The target is a CGNR zinc finger domain-containing protein from Actinomycetes.

Target sequence: MMERLLVGETIALDLVNTEWVDHGAKVDFLAADGAPELWFREYGFDPAAEDVDALRTSRAAIRSLLESPGPEADARMNDVLSHGHESTRVTDGRPTTTPTADPGWGAAWRAARAFTELVATHPARIRRCAHPDCVLYFYDTSRNGGRRWHSMETCGARTKSARHYRRHVTNEKPTQPEVL

Starting minibinder: MSPEELFKEIAKKLPPEERKKARKYLSSFPKDSKAVAKEFEIKAGKFIKITVFDSDGGHRIAKYFELN

Structure prediction before any mutation:
């Protein structure tokens, strides 16, 4: 039986969140039998046309930018991005942008490309869970950019502050615990 | 949909072993939680993804169960 601790994020962050730490051990959802096919299907990709190793490479590149920014992280991301491109056409005065990726790289490239959009628009809204052993990320879509969001049942068991975060998720201060 | 309402809707689709696990999973959440289900077909078979989150969207855990 497969499980995910955090779902429903944008494709880039959902990809990053396919791995986490459980009791000190790294867990990789994509390593479970059938799990890569479920993930590809969720985002509208044909699993037969996709390469899970490309997907893992993209996941690592995104995480490297999040956790160890610098020239090496840039190079890893640019390697993933080199597997695809976008072309824009105009028909009846309306522009459309069509992505194209190397065989096996459709989902991996789309996730990396989507991450560049998050960074280009509102990088401060890319938030990590407050628990030091948690590696889960979310994109804060709240009105004031103050939403901090944790899985209450998973991060709450480790932090004992998940109740404060949950009560603040809609009110712009989800990342600040209440005064005790 | 509440976790209880969702379980009642999907129970017949699950083999007995998976039904027991799904009932335990859904019953572990507060009654005012929201739960949704999405079905997938992959090479290994059919699966249902059950996602549970609270009303303010801060809690979104999912588990996958094999269907009949």
């Amino acid at each position: 039986m497969m499980e995910r601790l955090l779902v429903g994020e944008t494709i880039a962050l959902d990809l990053v969140n396919t791995e986490w730490v459980d009791h000190g051990a790294k867990v990789d959802f994509l390593a479970a039998d059938g799990a890569p096919e479920l993930w590809f299907r969720e985002y509208g990709f044909d699993p037969a046309a996709e390469d899970v190793d490309a997907l893992r490479t993209s996941r690592a590149a995104i995480r490297s930018l999040l956790e160890s920014p610098g020239p090496e992280a840039d190079a890893r991301m640019n390697d993933v991005l080199s597997h695809g491109h976008e072309s824009t056409r105009v028909t009846d005065g309306r522009p459309t942008t069509t992505p194209t990726a190397d065989p096996g790289w459709g989902a991996a490239w789309r996730a990396a490309r989507a991450f560049t959009e998050l960074v280009a628009t509102h990088p401060a809204r890319i938030r990590r869970c407050a628990h030091p052993d948690c590696v889960l990320y979310f994109y804060d879509t709240s009105r004031n950019g103050g939403r901090r969001w944790h899985s209450m049942e998973t991060c709450g068991a480790r932090t004992k502050s998940a109740r404060h975060y949950r009560r603040h998720v809609t009110n712009e201060k989800p990342t600040q615990p209440e005064v005790l | 949909m509440s976790p209880e309402e969702l379980f009642k809707e999907i129970a017949k689709k699950l083999p007995p072993e998976e039904r027991k696990k799904a009932r335990k999973y859904l019953s572990s959440f507060p009654k005012d939680s929201k739960a949704v289900a999405k079905e997938f077909e992959i090479k290994a078979g059919k699966f249902i993804k059950i996602t549970v989150f609270d009303s303010d969207g801060g809690h979104r855990i999912a588990k996958y169960f094999e269907l009949n």

All structures and binding effects here are computed, not measured.

Q: Is the F47S, D56L, I61V variant likely to gain or lose affinity?

A: Likely to lose a great deal, so the starting design remains our template, the best so far. In the binder's second strand, F47 rests against target M2 and L38, and serine keeps neither contact. Binder loop position 56 makes no lasting contact either way, and position 61 in the third strand only grazes the target. Lost hydrophobic packing at 47 is the likeliest cause, though it isn't tested alone.

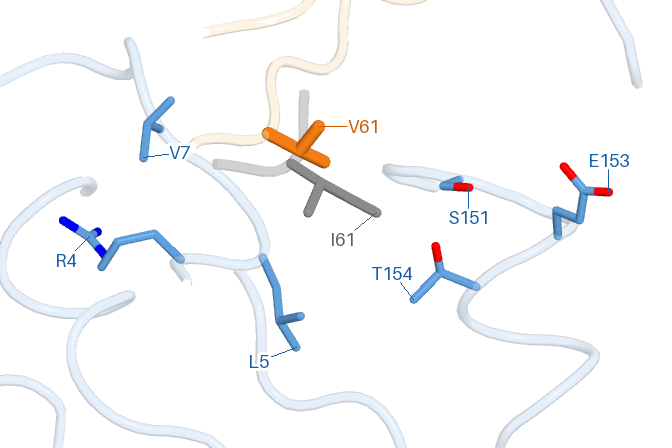
I61V beside target R4, L5 and V7, with the old side chain in gray, the new one in orange and target residues in blue. In every panel, a dashed line is a polar contact in that particular model; some don't hold up in repeat predictions, and the text doesn't count them.

Q: Is the D56A, R60A, I61V variant a stronger binder than the template?

A: No, it is predicted to be about equivalent, and the template stays. In the binder's third strand, R60A gives up a salt bridge to target E9 and packing against G8, but keeps the backbone-to-backbone hydrogen bond with V7. Binder V61 now leans on target L5, while position 56 stays out of contact. Either the arginine is dispensable or another mutation offsets its loss.

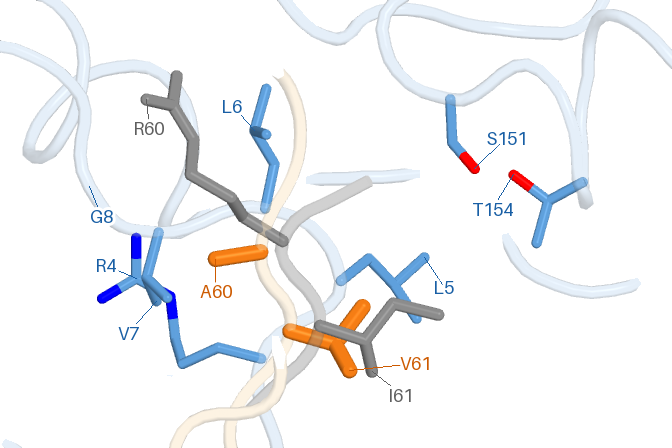
R60A and I61V alongside target R4 through G8.

Q: Do A44S, F47N and R60H make this a better binder?

A: No, a worse one by prediction, so they are dropped. Binder H60 keeps its hydrogen bonds to target V7 but lacks the salt bridge, and loop position 44 remains unengaged. The small, polar N47 only brushes target M2 and L38, which again suggests that this greasy patch needs a large hydrophobic partner.

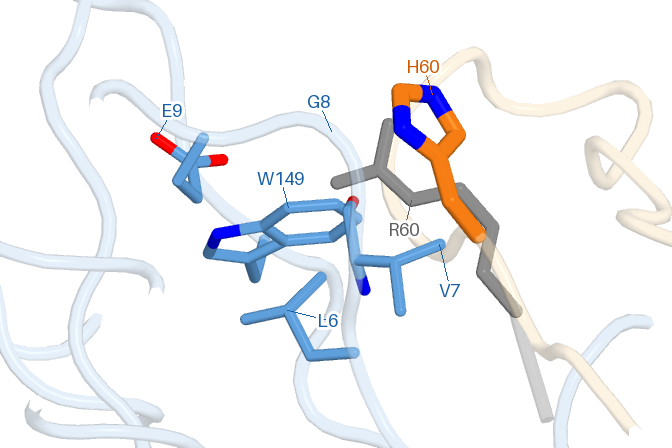
R60H near target V7, G8 and E9.

Q: Up, down or flat: where does binding go after F40N?

A: Down, in the model, and the template keeps F40. From the binder's first strand, this ring lies across target L38, R41 and E42, whereas asparagine reaches only L38. Binder F65 also loses touch with target M1. Even charged residues have nonpolar stems, and a broad ring probably covers them better than a short amide.

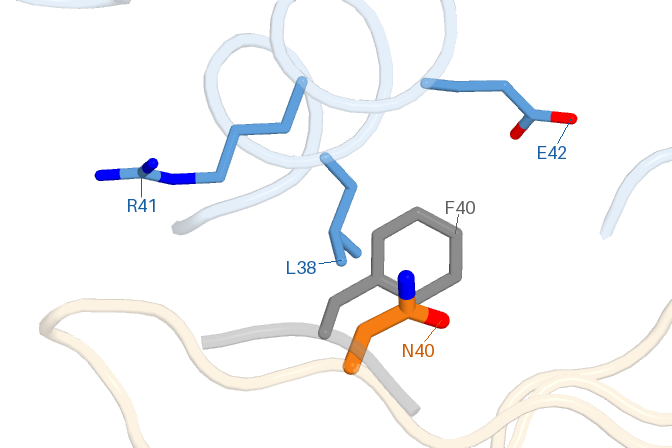
F40N with target L38, R41 and E42.

Q: Is R60A alone tolerated without loss of affinity?

A: Yes, predicted affinity is about unchanged, and the template stays. The salt bridge to target E9 goes, as does binder F65's contact with target M1, but alanine still packs against target V7 and pairs with its backbone. That pairing needs no long side chain, which may be why the arginine is expendable.

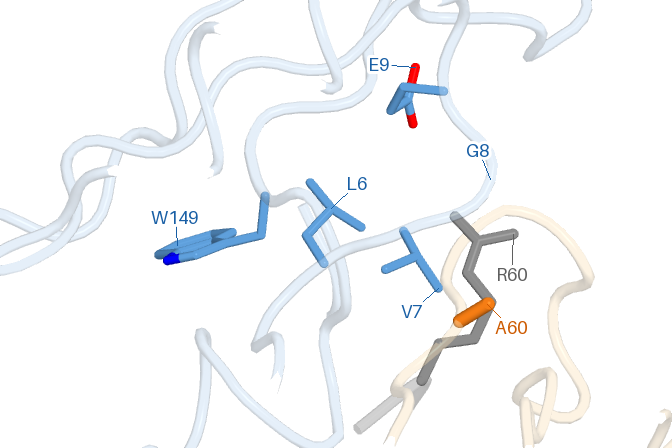
R60A next to target V7, G8 and E9.

Q: Does combining G57L, R60I and K63Q damage binding?

A: It does. Predicted binding suffers badly, and the variant is discarded. In the template, loop residue G57 skims target W149, while third-strand R60 and K63 form salt bridges to target E9 and E3. Removing both charges could hurt, as could replacing a flexible glycine. The variant can't be placed reliably on the target, so the cause stays open.

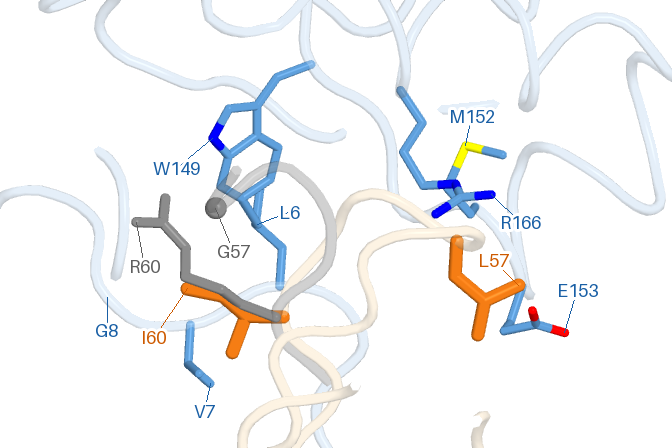
R60I and G57L laid onto the template's pose, near target V7, G8 and W149.

Q: Is D56L on its own likely to gain or lose affinity?

A: Likely neither, and the template is retained. The binder shifts its pose, but neither aspartate nor leucine at this loop position holds a contact with the target. This strengthens the suspicion that F47S did the harm when the two appeared together.

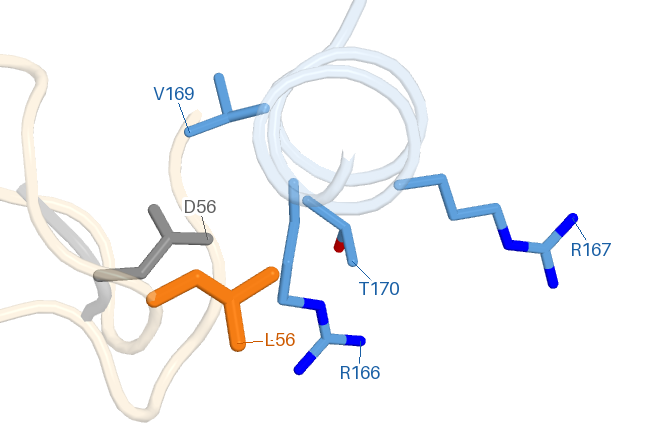
D56L with target R166, R167, V169 and T170.

Q: Does the K38R, A62Q, Y64F variant bind more strongly than the template?

A: No, it is predicted to be far weaker, has no dependable bound arrangement and is set aside. The template's third strand pairs with the target backbone through A62 and Y64, with A62 against target V7 and Y64 against M2, F29 and L38. Glutamine may be too large at 62, or the tyrosine hydroxyl may matter. First-strand K38 only grazes target E42, and arginine keeps its charge, making that mutation a less obvious suspect.

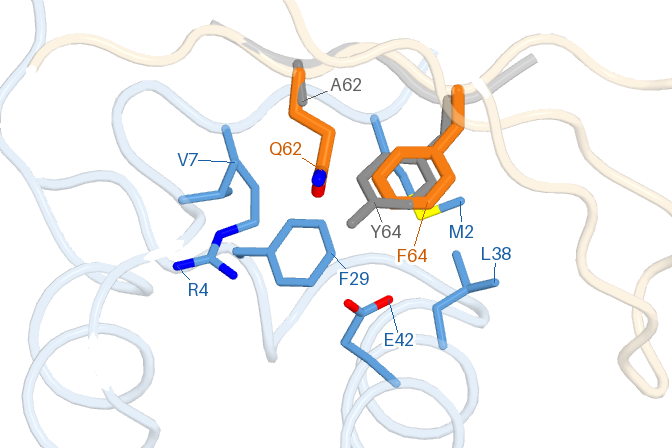
Y64F and A62Q among target M2, V7, F29 and L38.

Q: Does R60E make this a better binder?

A: No, the computation makes it a much worse one, so R60 stays. Glutamate still pairs with target V7 and even hydrogen-bonds to the backbone of G8. However, it puts a negative charge where arginine met target E9. Since alanine is tolerated here, repulsion explains the result better than the missing salt bridge does.

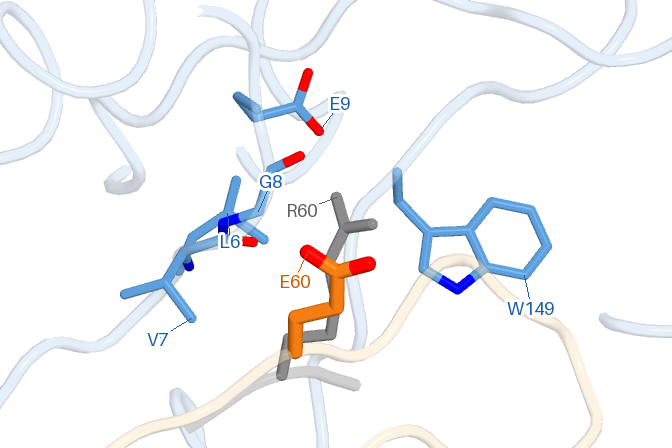
R60E beside target V7, G8 and E9.

Q: After T51I, G58V and F65L, is binding up, down or flat?

A: Sharply down, by prediction, and none is kept. In the template, second-strand T51 brushes target V7, loop residue G58 brushes target R147 and W149, and third-strand F65 rests on target M1. A branched valine might crowd or distort the loop, but without a trustworthy pose for the variant, that is a guess.

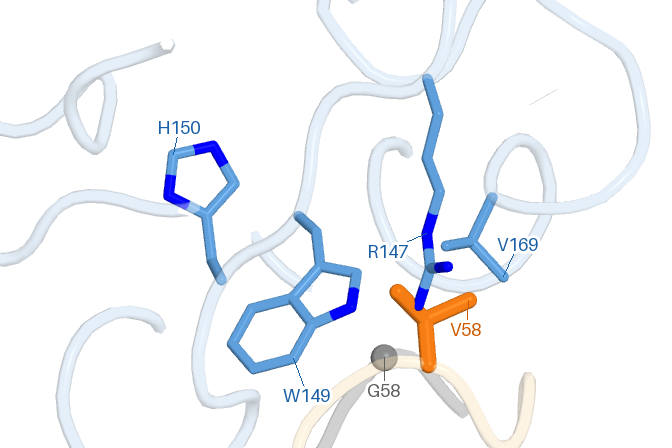
G58V laid onto the template's pose, near target R147, W149 and H150.

Q: Can the binder take D56P without losing affinity?

A: Yes, computed affinity holds about level, and the template stands. Proline makes no lasting target contact either. Although it restricts the backbone, this spot in the loop seems to accommodate it, much as it does leucine.

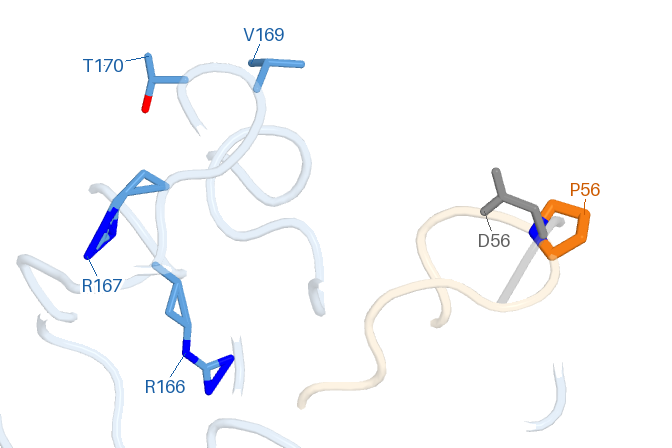
D56P with target R166, R167, V169 and T170.

Q: Do I42R, A44R and Y64I damage binding?

A: They do, severely in the model, which finds no convincing placement, so they are left behind. The template's first-strand I42 sits against target G34, E37 and L38, and a long, charged arginine may fit there poorly. Isoleucine at 64 removes the ring that meets target M2, F29 and L38, while A44R adds bulk to a binder loop. Any of these could contribute.

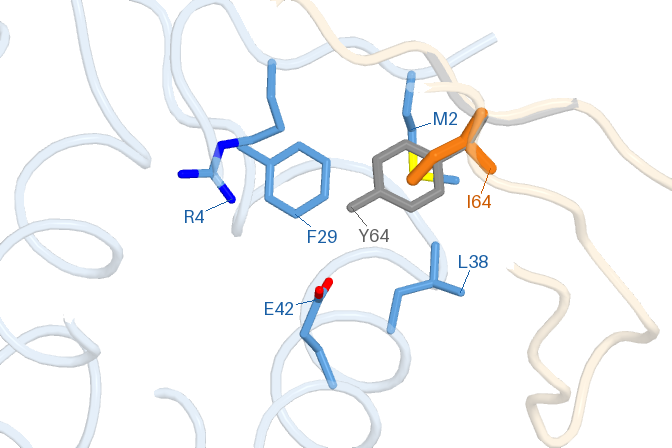
Y64I laid onto the template's pose, among target M2, F29 and L38.

Q: Should we expect A44V to gain or lose affinity?

A: Expect a loss, so the template keeps A44. This loop alanine has no regular partner on the target, and valine just reaches target G34. So light a touch doesn't explain the drop, though a branched side chain may suit the loop's shape less well.

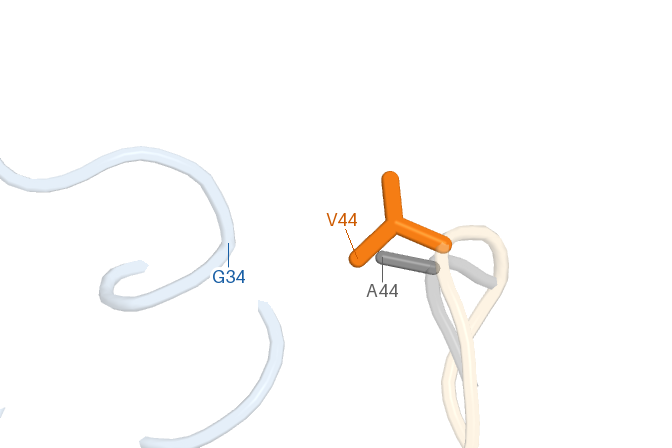
A44V near target G34.

Q: Is the F40Y variant a stronger binder than the template?

A: Yes, it is predicted to be stronger, and it becomes the new template. Binder Y40 covers target L38, R41 and E42 just as phenylalanine does, so its contacts alone don't explain the gain. Plausibly, tyrosine keeps the ring that asparagine lacks while adding a hydroxyl that suits the charged surroundings.

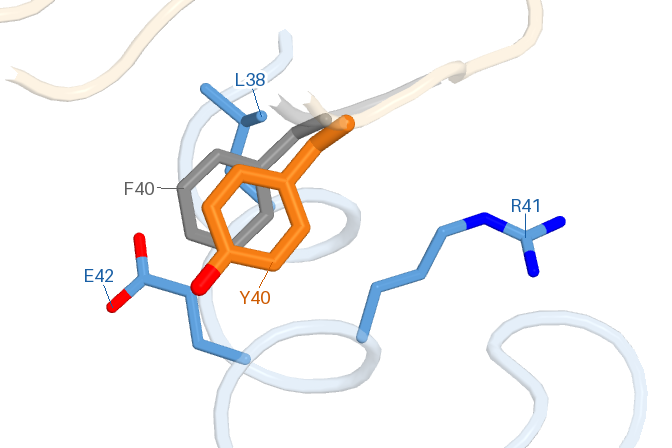
F40Y against target L38, R41 and E42.

Q: Do H59R, A62S and Y64R make for a better binder?

A: No, a far worse one by prediction, with no reliable pose, and the F40Y template stays. In that template, loop residue H59 lies against target H150 and S151, and A62 against target V7. Binder Y64 nestles among target M2, R4, F29 and L38 and hydrogen-bonds to E42. Arginine at 64 would bring a positive charge into a largely hydrophobic site beside target R4, though the other mutations may share the blame.

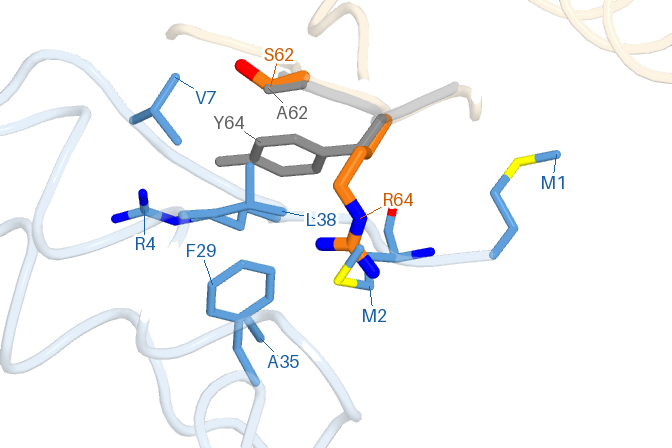
Y64R and A62S laid onto the template's pose, near target M2, R4, V7, F29 and L38.

Q: Up, down or flat: what happens to binding with A62G?

A: Far down, as modelled, so A62 stays. Glycine preserves the backbone hydrogen bond with target R4 but loses the packing against V7. Alanine's methyl group probably fills a small space there, and glycine's flexibility may also loosen the binder's strand.

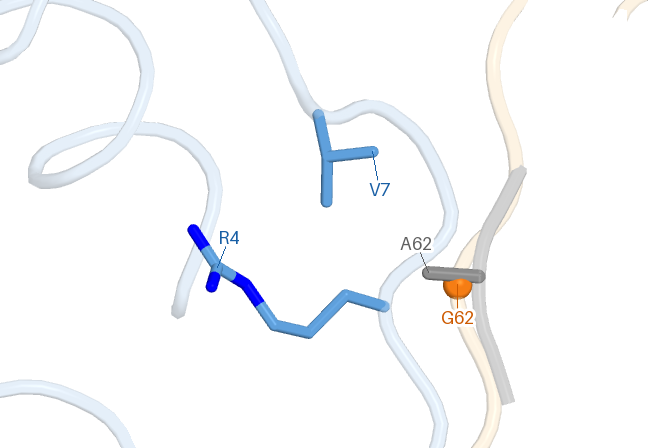
A62G with target R4 and V7.

Q: Are K21E, I61T and E66K tolerated together without loss of affinity?

A: Yes, and predicted affinity even improves, so all three join the template. In the binder's second helix, position 21 lets go of target M1. In the third strand, T61 settles against target L5, which isoleucine only grazes, while position 66 has no lasting contact before or after. Threonine suits strands and may fit better here, but the charge swaps could also help, and no single mutation can take the credit.

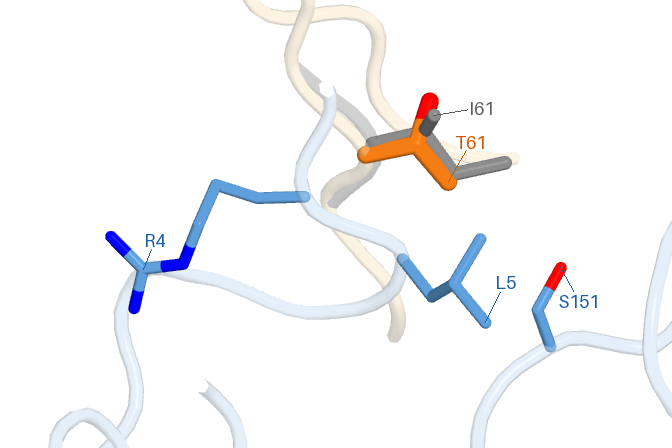
I61T near target R4, L5 and S151.

Q: Does the K49D, G58Y, A62L combination damage binding?

A: It does. Computed binding suffers heavily, no credible pose emerges, and the template is unchanged. Its second-strand K49 forms a salt bridge with target E42, which aspartate could turn into repulsion. Binder G58 makes a backbone hydrogen bond to target R147 and A62 fits against target V7, so bulky replacements could crowd either site. These effects can't be separated here.

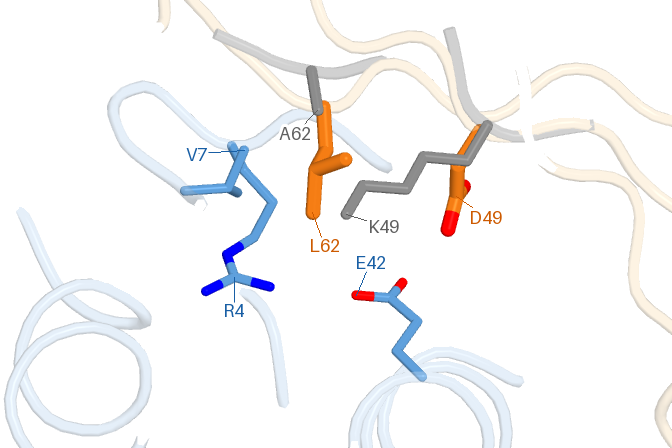
A62L and K49D laid onto the template's pose, with target R4, V7 and E42.

The best design overall carries K21E, F40Y, I61T and E66K. It is predicted to bind far better than the start, with a confidently modelled interface.

Final sequence: MSPEELFKEIAKKLPPEERKEARKYLSSFPKDSKAVAKEYEIKAGKFIKITVFDSDGGHRTAKYFKLN

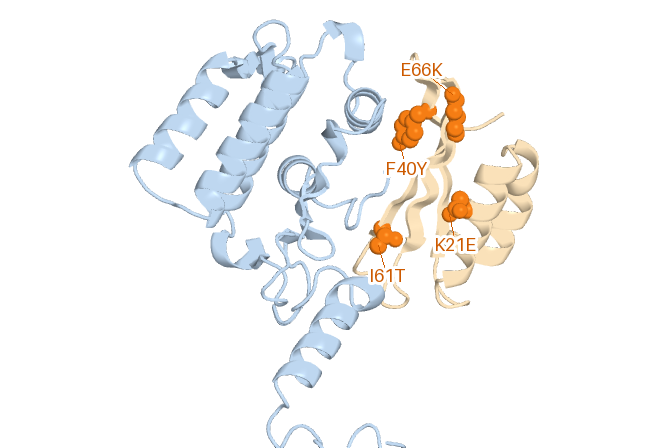
The final complex, with the target in pale blue, the binder in pale orange and the side chains that differ from the start as orange spheres.

What does this target want from a binder? The predictions favor a strand that pairs with the target's N-terminal stretch, with the backbones of binder positions 60, 62 and 64 bonded to target V7, R4 and M2. Position 62 does best with alanine, and trimming it to glycine is costly. Position 60 accepts arginine or alanine, but a negative charge there, near target E9, is best avoided.

They also favor hydrophobic cover around target L38, supplied by binder Y40, I42, F47 and Y64. The evidence is cleanest at 40, where tyrosine beats phenylalanine and asparagine falls short. The case for the other three rests on contacts and combined mutations, as does the case for T61, for K49 opposite target E42, and for glycines at 57 and 58. Binder position 56 tolerates varied side chains, but lack of contact doesn't guarantee freedom, since position 44 prefers alanine to valine.